Student: How does a small helical binder cover greasy side chains spread over strands and helices while accommodating the charged residues around them? That is the problem at this site on a DUF2461 domain-containing protein from Chryseobacterium sp.

Target: MIFRNCIFRIYKDTRFSKDKTPYKNNLGASLVEKGPKTLNHAGYYIHLEPGKSFLAGGVYMTEPKNLKAIRETISSDGDSFLKILNKKSFKDILELQGTKLVKVPQGFEKEDPMGDYLKFKQFTVFHPLSDADVLDKDFVMNTVKVLKEIYPFNRFLNDAIGN

Starting binder: SREEAVKALEEAGKNDTFSEEELLEALDAIVSSAEGDNTKYTEEEVEYAQLYFGLYARSKIERWLAQQ

Folding the sequences together gives this model.
């Protein structure tokens, strides 16, 4: 059996678009560092859509057990997590964002120092791309640089998930 | 050769004949290289993958802009 660690089918992704026409006008590709089983692990996302392109990393959808493992690791090793996010080269080009819970999740202290991060429903970082960025002769080199900055973040999440 | 690969990919871009499987494989090579994993792809394969992805991305944006 051939096992593809990082590849999923390219398909139209309407989660970020209000245009629901049947013709493909965007591209979403999800690349996972480990295994093709699921989108449960941290990986890379490349979205090419005129006016709305971006690169992303992290975990968008995952099982509750994996989400709990990530939160436990952030709570217990918050210094390592913040070191990744606060590295100048990382924070200059990537932004951790997403929807949050109202309260710190059950199983964590209300005053946990990492509480604002524990509230995230997913753990994703984003790098926006203009059409000019995509058309730039250095686009691929710049994309590789962004993916290299995402790697330590993805490694942190995947180490927390484990298997 | 590199020149032959570039020509073939430019023609694929003109005809919009990029393969989904080849694109995903190219992205896997790019990611593997970015992670410092040199065990899956040769340097030549990574360079081809970068070229493939770049021409694919350019083709998609340019076609959309031309339709405006």
């Amino acid at each position: 059996m051939i096992f593809r660690n990082c590849i999923f089918r390219i398909y139209k992704d309407t989660r970020f678009s209000k245009d629901k026409t049947p013709y493909k006008n965007n591209l979403g590709a999800s690349l996972v560092e480990k295994g093709p089983k699921t989108l449960n692990h941290a990986g890379y996302y490349i979205h090419l859509e005129p006016g709305k392109s971006f690169l992303a990393g992290g975990v968008y959808m995952t099982e509750p057990k994996n989400l709990k493992a990530i939160r436990e690791t952030i709570s217990s090793d918050g210094d390592s997590f913040l070191k990744i996010l606060n590295k100048k080269s990382f924070k200059d080009i990537l932004e951790l964002q997403g929807t949050k819970l109202v309260k710190v999740p059950q199983g964590f202290e209300k005053e946990d120092p990492m509480g604002d991060y524990l509230k995230f429903k997913q753990f994703t970082v984003f790098h926006p791309l203009s059409d000019a960025d995509v058309l730039d002769k250095d686009f691929v080199m710049n994309t590789v640089k962004v993916l290299k900055e995402i790697y330590p973040f993805n490694r942190f999440l995947n180490d927390a998930i484990g298997n | 050769s590199r020149e032959e690969a570039v020509k073939a990919l430019e023609e694929a871009g003109k005809n919009d004949t990029f393969s989904e499987e080849e694109l995903l494989e190219a992205l896997d090579a790019i990611v593997s290289s970015a992670e410092g994993d040199n065990t899956k792809y040769t340097e030549e394969e990574v360079e081809y993958a970068q070229l493939y992805f770049g021409l694919y991305a350019r083709s998609k944006i340019e076609r959309w802009l031309a339709q405006q």

Tutor: Every structure and binding change here comes from calculation rather than experiment.

Student: What does the binder candidate L23I/I30P/V31A do?

Tutor: In helix 2, L23 touches target I10, I30 grazes target V144 and L147, and V31 meets target L31 and Y44. Computed binding goes down sharply, with no reliable pose. Proline may disrupt the helix, though its effect isn't isolated. The starting design remains the incumbent, our best so far.

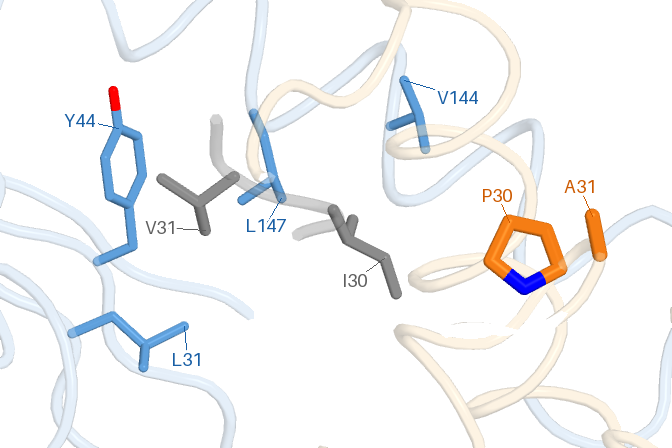
V31A and I30P overlaid on the earlier pose, with old side chains gray, new ones orange, and target L31, Y44, V144 and L147 blue. The close-ups each come from a single predicted structure, whose polar contacts are dashed; a bond that most other predictions lack is treated as absent in the text.

Student: And Q50M, in helix 3?

Tutor: Q50 rests against target V140. Computed binding goes up a long way, making this the incumbent. The pose shifts, and methionine reaches target M141 as well as V140, probably suiting that nonpolar pair better than an amide does.

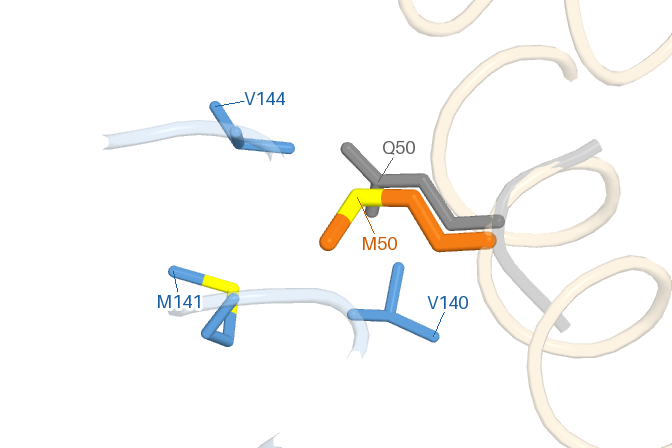
Q50M beside target V140, M141 and V144.

Student: What about adding L24A/E25D/R58Y?

Tutor: L24 now touches target F3, E25 has no steady partner, and R58 lies against target L135, hydrogen bonding to its backbone. Computed binding goes down steeply, and placement becomes uncertain. Lost packing or the lost hydrogen bond could be responsible.

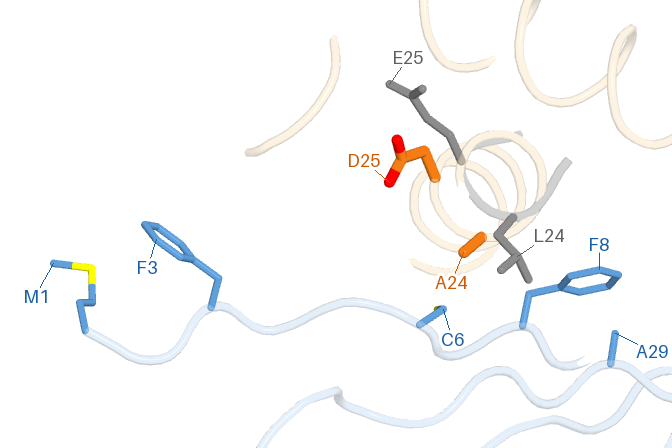
L24A and E25D with target M1, F3, C6, F8 and A29.

Student: How does F53L fare?

Tutor: F53 nestles among target I46, L48, F139 and V140. Computed binding goes far down. Leucine keeps only V140, suggesting that it cannot span this hydrophobic patch as the ring does.

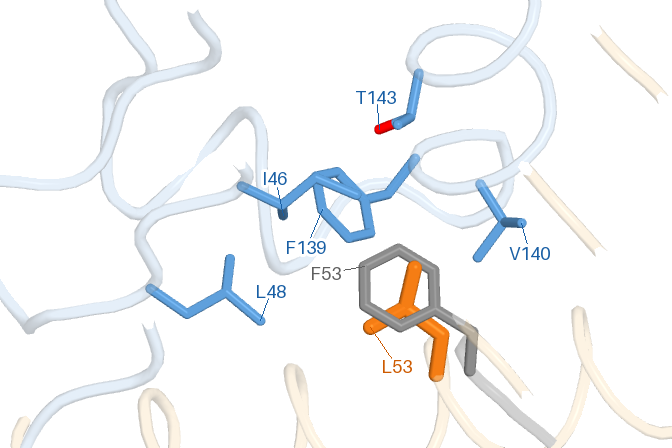
F53L among target I46, L48, F139, V140 and T143.

Student: And L24Y/V31T/R58M?

Tutor: L24 contacts target F3, V31 target L31 and Y44, and R58 target L135. This candidate sends computed binding down heavily, without a dependable pose. New hydroxyls at greasy contacts may be costly, as may losing arginine, but the effects can't be separated.

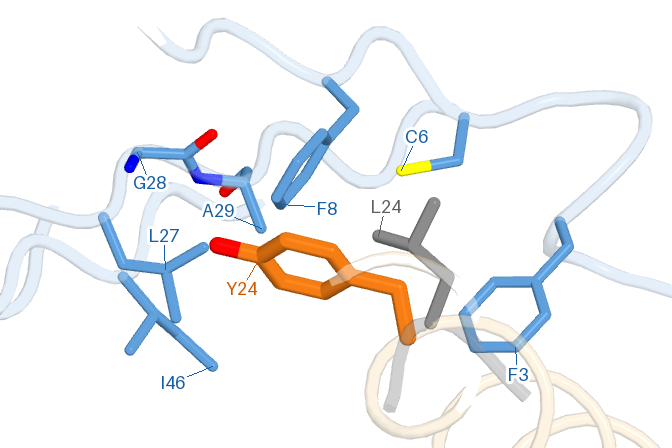
L24Y overlaid on the earlier pose near target F3, C6 and F8.

Student: What happens with V31I/E35D/Y56I?

Tutor: V31 adjoins target L31 and Y44, E35 hydrogen bonds to that tyrosine and touches target Y151, and Y56 covers target L27 and L48. Computed binding goes down markedly. No clear arrangement emerges; perhaps aspartate falls short of Y44, or the isoleucines fit poorly.

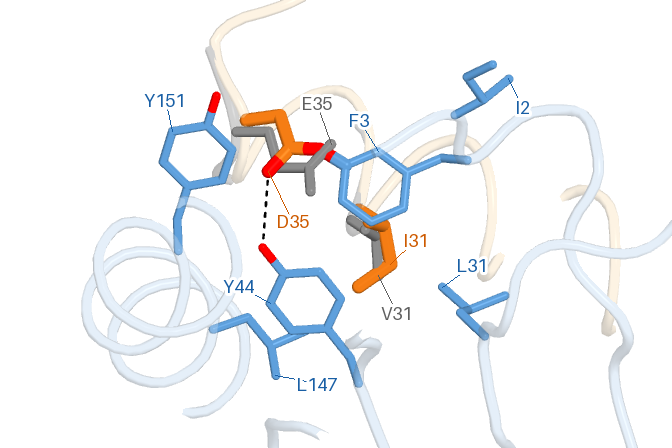
E35D and V31I near target L31, Y44, L147 and Y151.

Student: What about R58L alone?

Tutor: R58 both packs against target L135 and bonds to its backbone. Down goes computed binding, by a wide margin, leaving no trustworthy pose. Leucine's side chain cannot donate a hydrogen bond, so arginine's polar, charged tip may matter here.

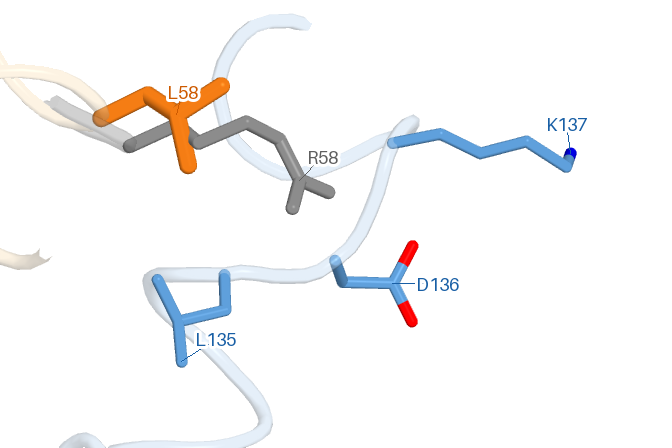
R58L beside target L135, D136 and K137.

Student: And A34S?

Tutor: A34, in helix 2, sits against target L147. Computed binding goes down greatly, and the binder has no settled placement. Burying a hydroxyl against leucine plausibly costs favorable interactions with water.

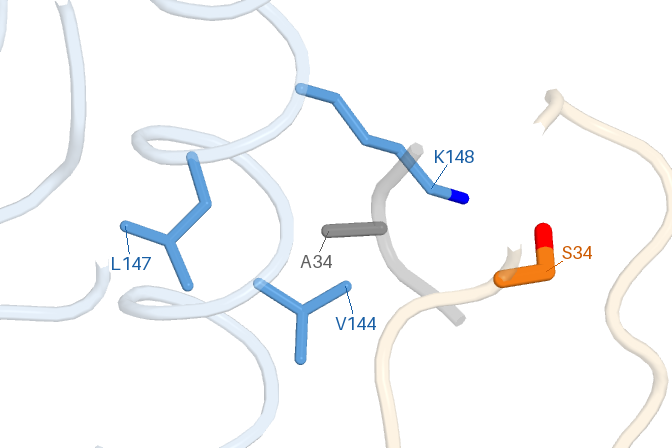
A34S overlaid on the earlier pose near target V144, L147 and K148.

Student: What does E22K do?

Tutor: E22, also in helix 2, makes no lasting target contact. Computed binding goes down. Lysine finds no partner either, though the pose shifts and binder E35 gains a salt bridge to target R4. These contacts don't explain the decline.

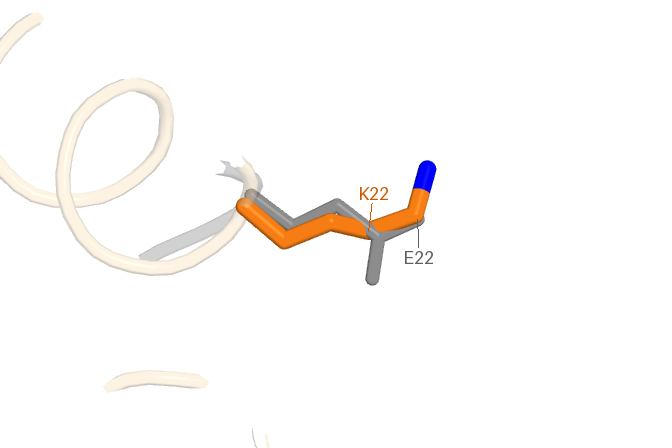
E22K, with no target residue near enough to draw.

Student: And K40E?

Tutor: K40 occupies a loop, without a steady target partner. The reversal takes computed binding far down, with no reliable pose. Contacts offer no explanation, although extra negative charge on an acidic binder might contribute.

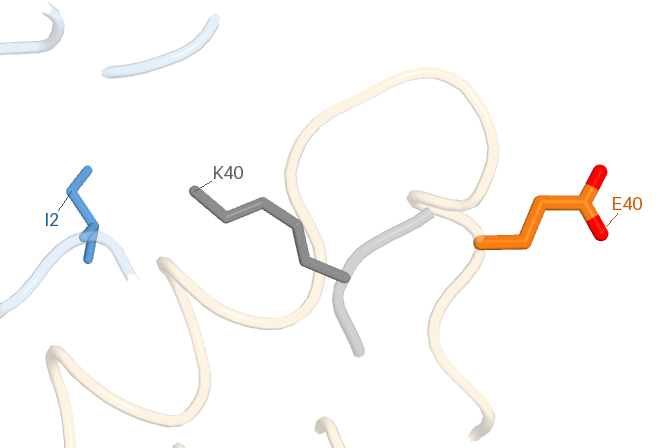
K40E overlaid on the earlier pose, with target I2.

Student: How about E20Q/L23G/L24P?

Tutor: These helix 2 residues touch target I10, L27 and F3, respectively. Computed binding goes down severely, and the docking is unresolved. Glycine and proline both tend to destabilize helices, a likely cost on top of losing the leucines.

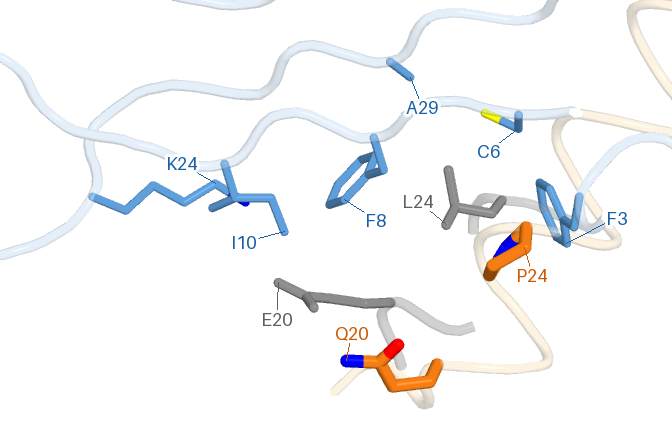
L24P and E20Q overlaid on the earlier pose near target F3, C6, F8 and I10.

Student: What comes of L24F?

Tutor: L24 leans on target F3. Computed binding goes up, so L24F joins Q50M in the incumbent. The ring lies against target C6 and F8 instead, probably covering that nonpolar strand surface well. The earlier tyrosine came with other substitutions, so it doesn't show whether a hydroxyl is tolerated.

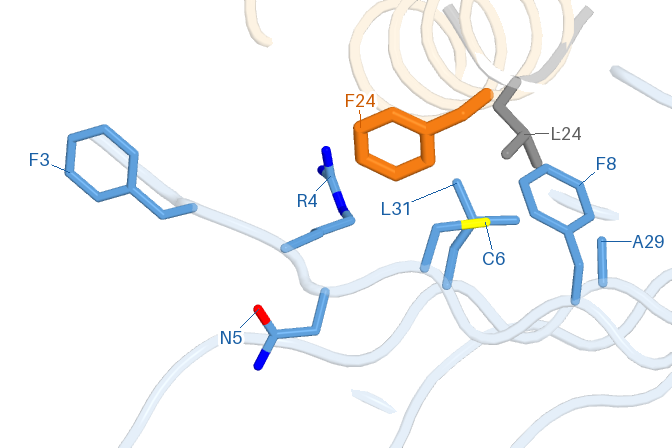
L24F among target F3, R4, C6 and F8.

Student: And A57I/R58I/W64I?

Tutor: Along helix 3, A57 meets target L48 and F139, and R58 holds target L135. W64 spreads across target K24 to N26 and L48 to P50, hydrogen bonding to the K24 backbone. Computed binding goes down drastically, with no credible pose. Crowding at position 57, lost hydrogen bonds and the missing ring are all possible causes.

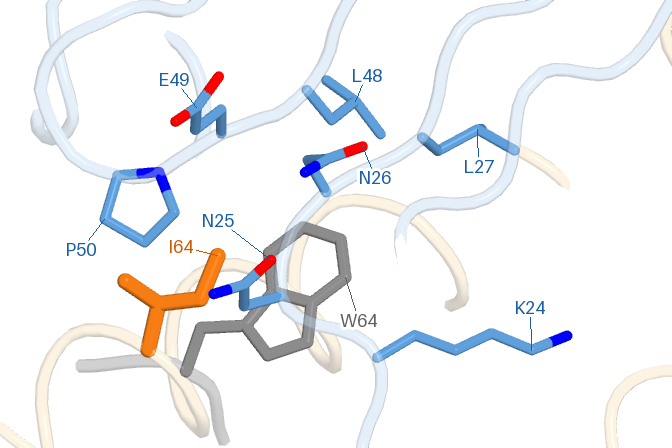
W64I overlaid on the earlier pose near target K24, N25, N26, L48, E49 and P50.

Student: What about S33A/L55Y/I61L?

Tutor: S33 and L55 lack steady target contacts, while I61 touches target E49, P50, V134 and L135. Computed binding goes up, and all three substitutions enter the incumbent. A33 brushes target K148, Y55 remains unpartnered, and L61 trades target E49 for D131. Elsewhere, binder A34 gains target K148, F53 loses target I46, and E35 nears the like-charged target E33. Alanine and leucine may stabilize their helices, but no single substitution can take the credit.

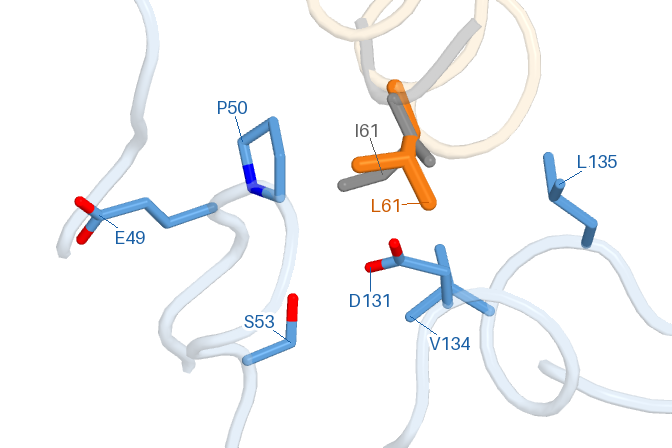
I61L among target E49, P50, D131, V134 and L135.

Student: How does F53L behave in this incumbent?

Tutor: Here F53 contacts target L48, F139 and V140. Computed binding goes down, though less than before. Leucine loses L48, again suggesting insufficient reach. Binder L23 and F24 also lose target F8 and C6, respectively, and binder D28 loses its salt bridge to target R4.

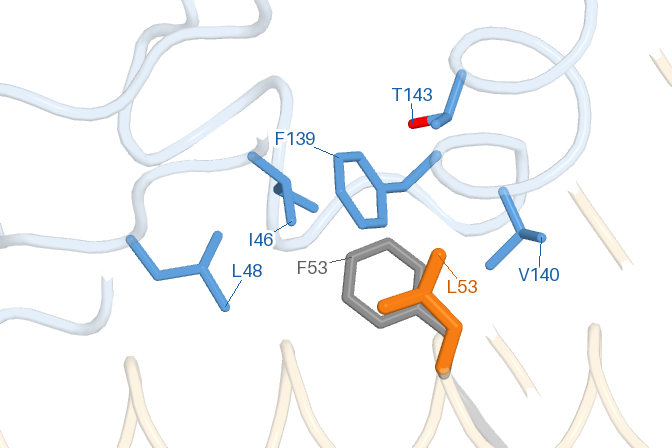
F53L with target I46, L48, F139, V140 and T143.

Student: And L61K?

Tutor: L61 lies among target P50, D131, V134 and L135. Computed binding goes down a great deal. Lysine retains only L135 as the pose shifts, separating binder L23, F24 and D28 from target L27, C6 and R4, respectively. This mostly nonpolar niche probably accommodates a charge poorly, despite the nearby aspartate.

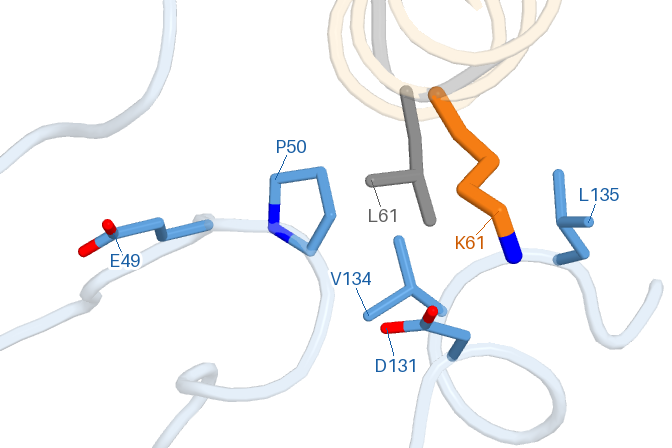
L61K beside target E49, P50, D131, V134 and L135.

Student: Which design is best overall?

Tutor: The one carrying L24F/S33A/Q50M/L55Y/I61L, whose computed binding is far above the start's and whose interface is confidently predicted.

Final binder: SREEAVKALEEAGKNDTFSEEELFEALDAIVSAAEGDNTKYTEEEVEYAMLYFGYYARSKLERWLAQQ

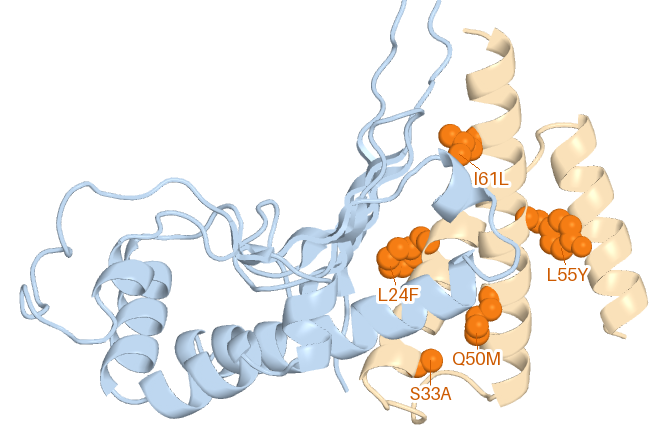
The final complex, with the target pale blue, the binder pale orange and the substituted side chains as orange spheres.

Student: So what does this target want from a binder?

Tutor: The predictions favor two helices presenting a broad hydrophobic face. Single substitutions support methionine at binder position 50 against target V140 and M141, phenylalanine at 24 against target C6 and F8, and phenylalanine at 53 across target L48, F139 and V140. They also favor alanine over serine at 34, leucine over lysine at 61, and arginine over leucine at 58, although that arginine's hydrogen bond is absent from the final model.

Other preferences rest on modelled contacts without an isolated test: binder V31, Y56 and W64 extend the packing, while D28, S32 and E35 supply polar partners for target R4.

The predictions argue against shrinking F53, putting polar groups into the greasy contacts and, less certainly, placing proline or glycine in helix 2. They also disfavor the charge reversals at binder positions 22 and 40, even though neither position steadily touches the target.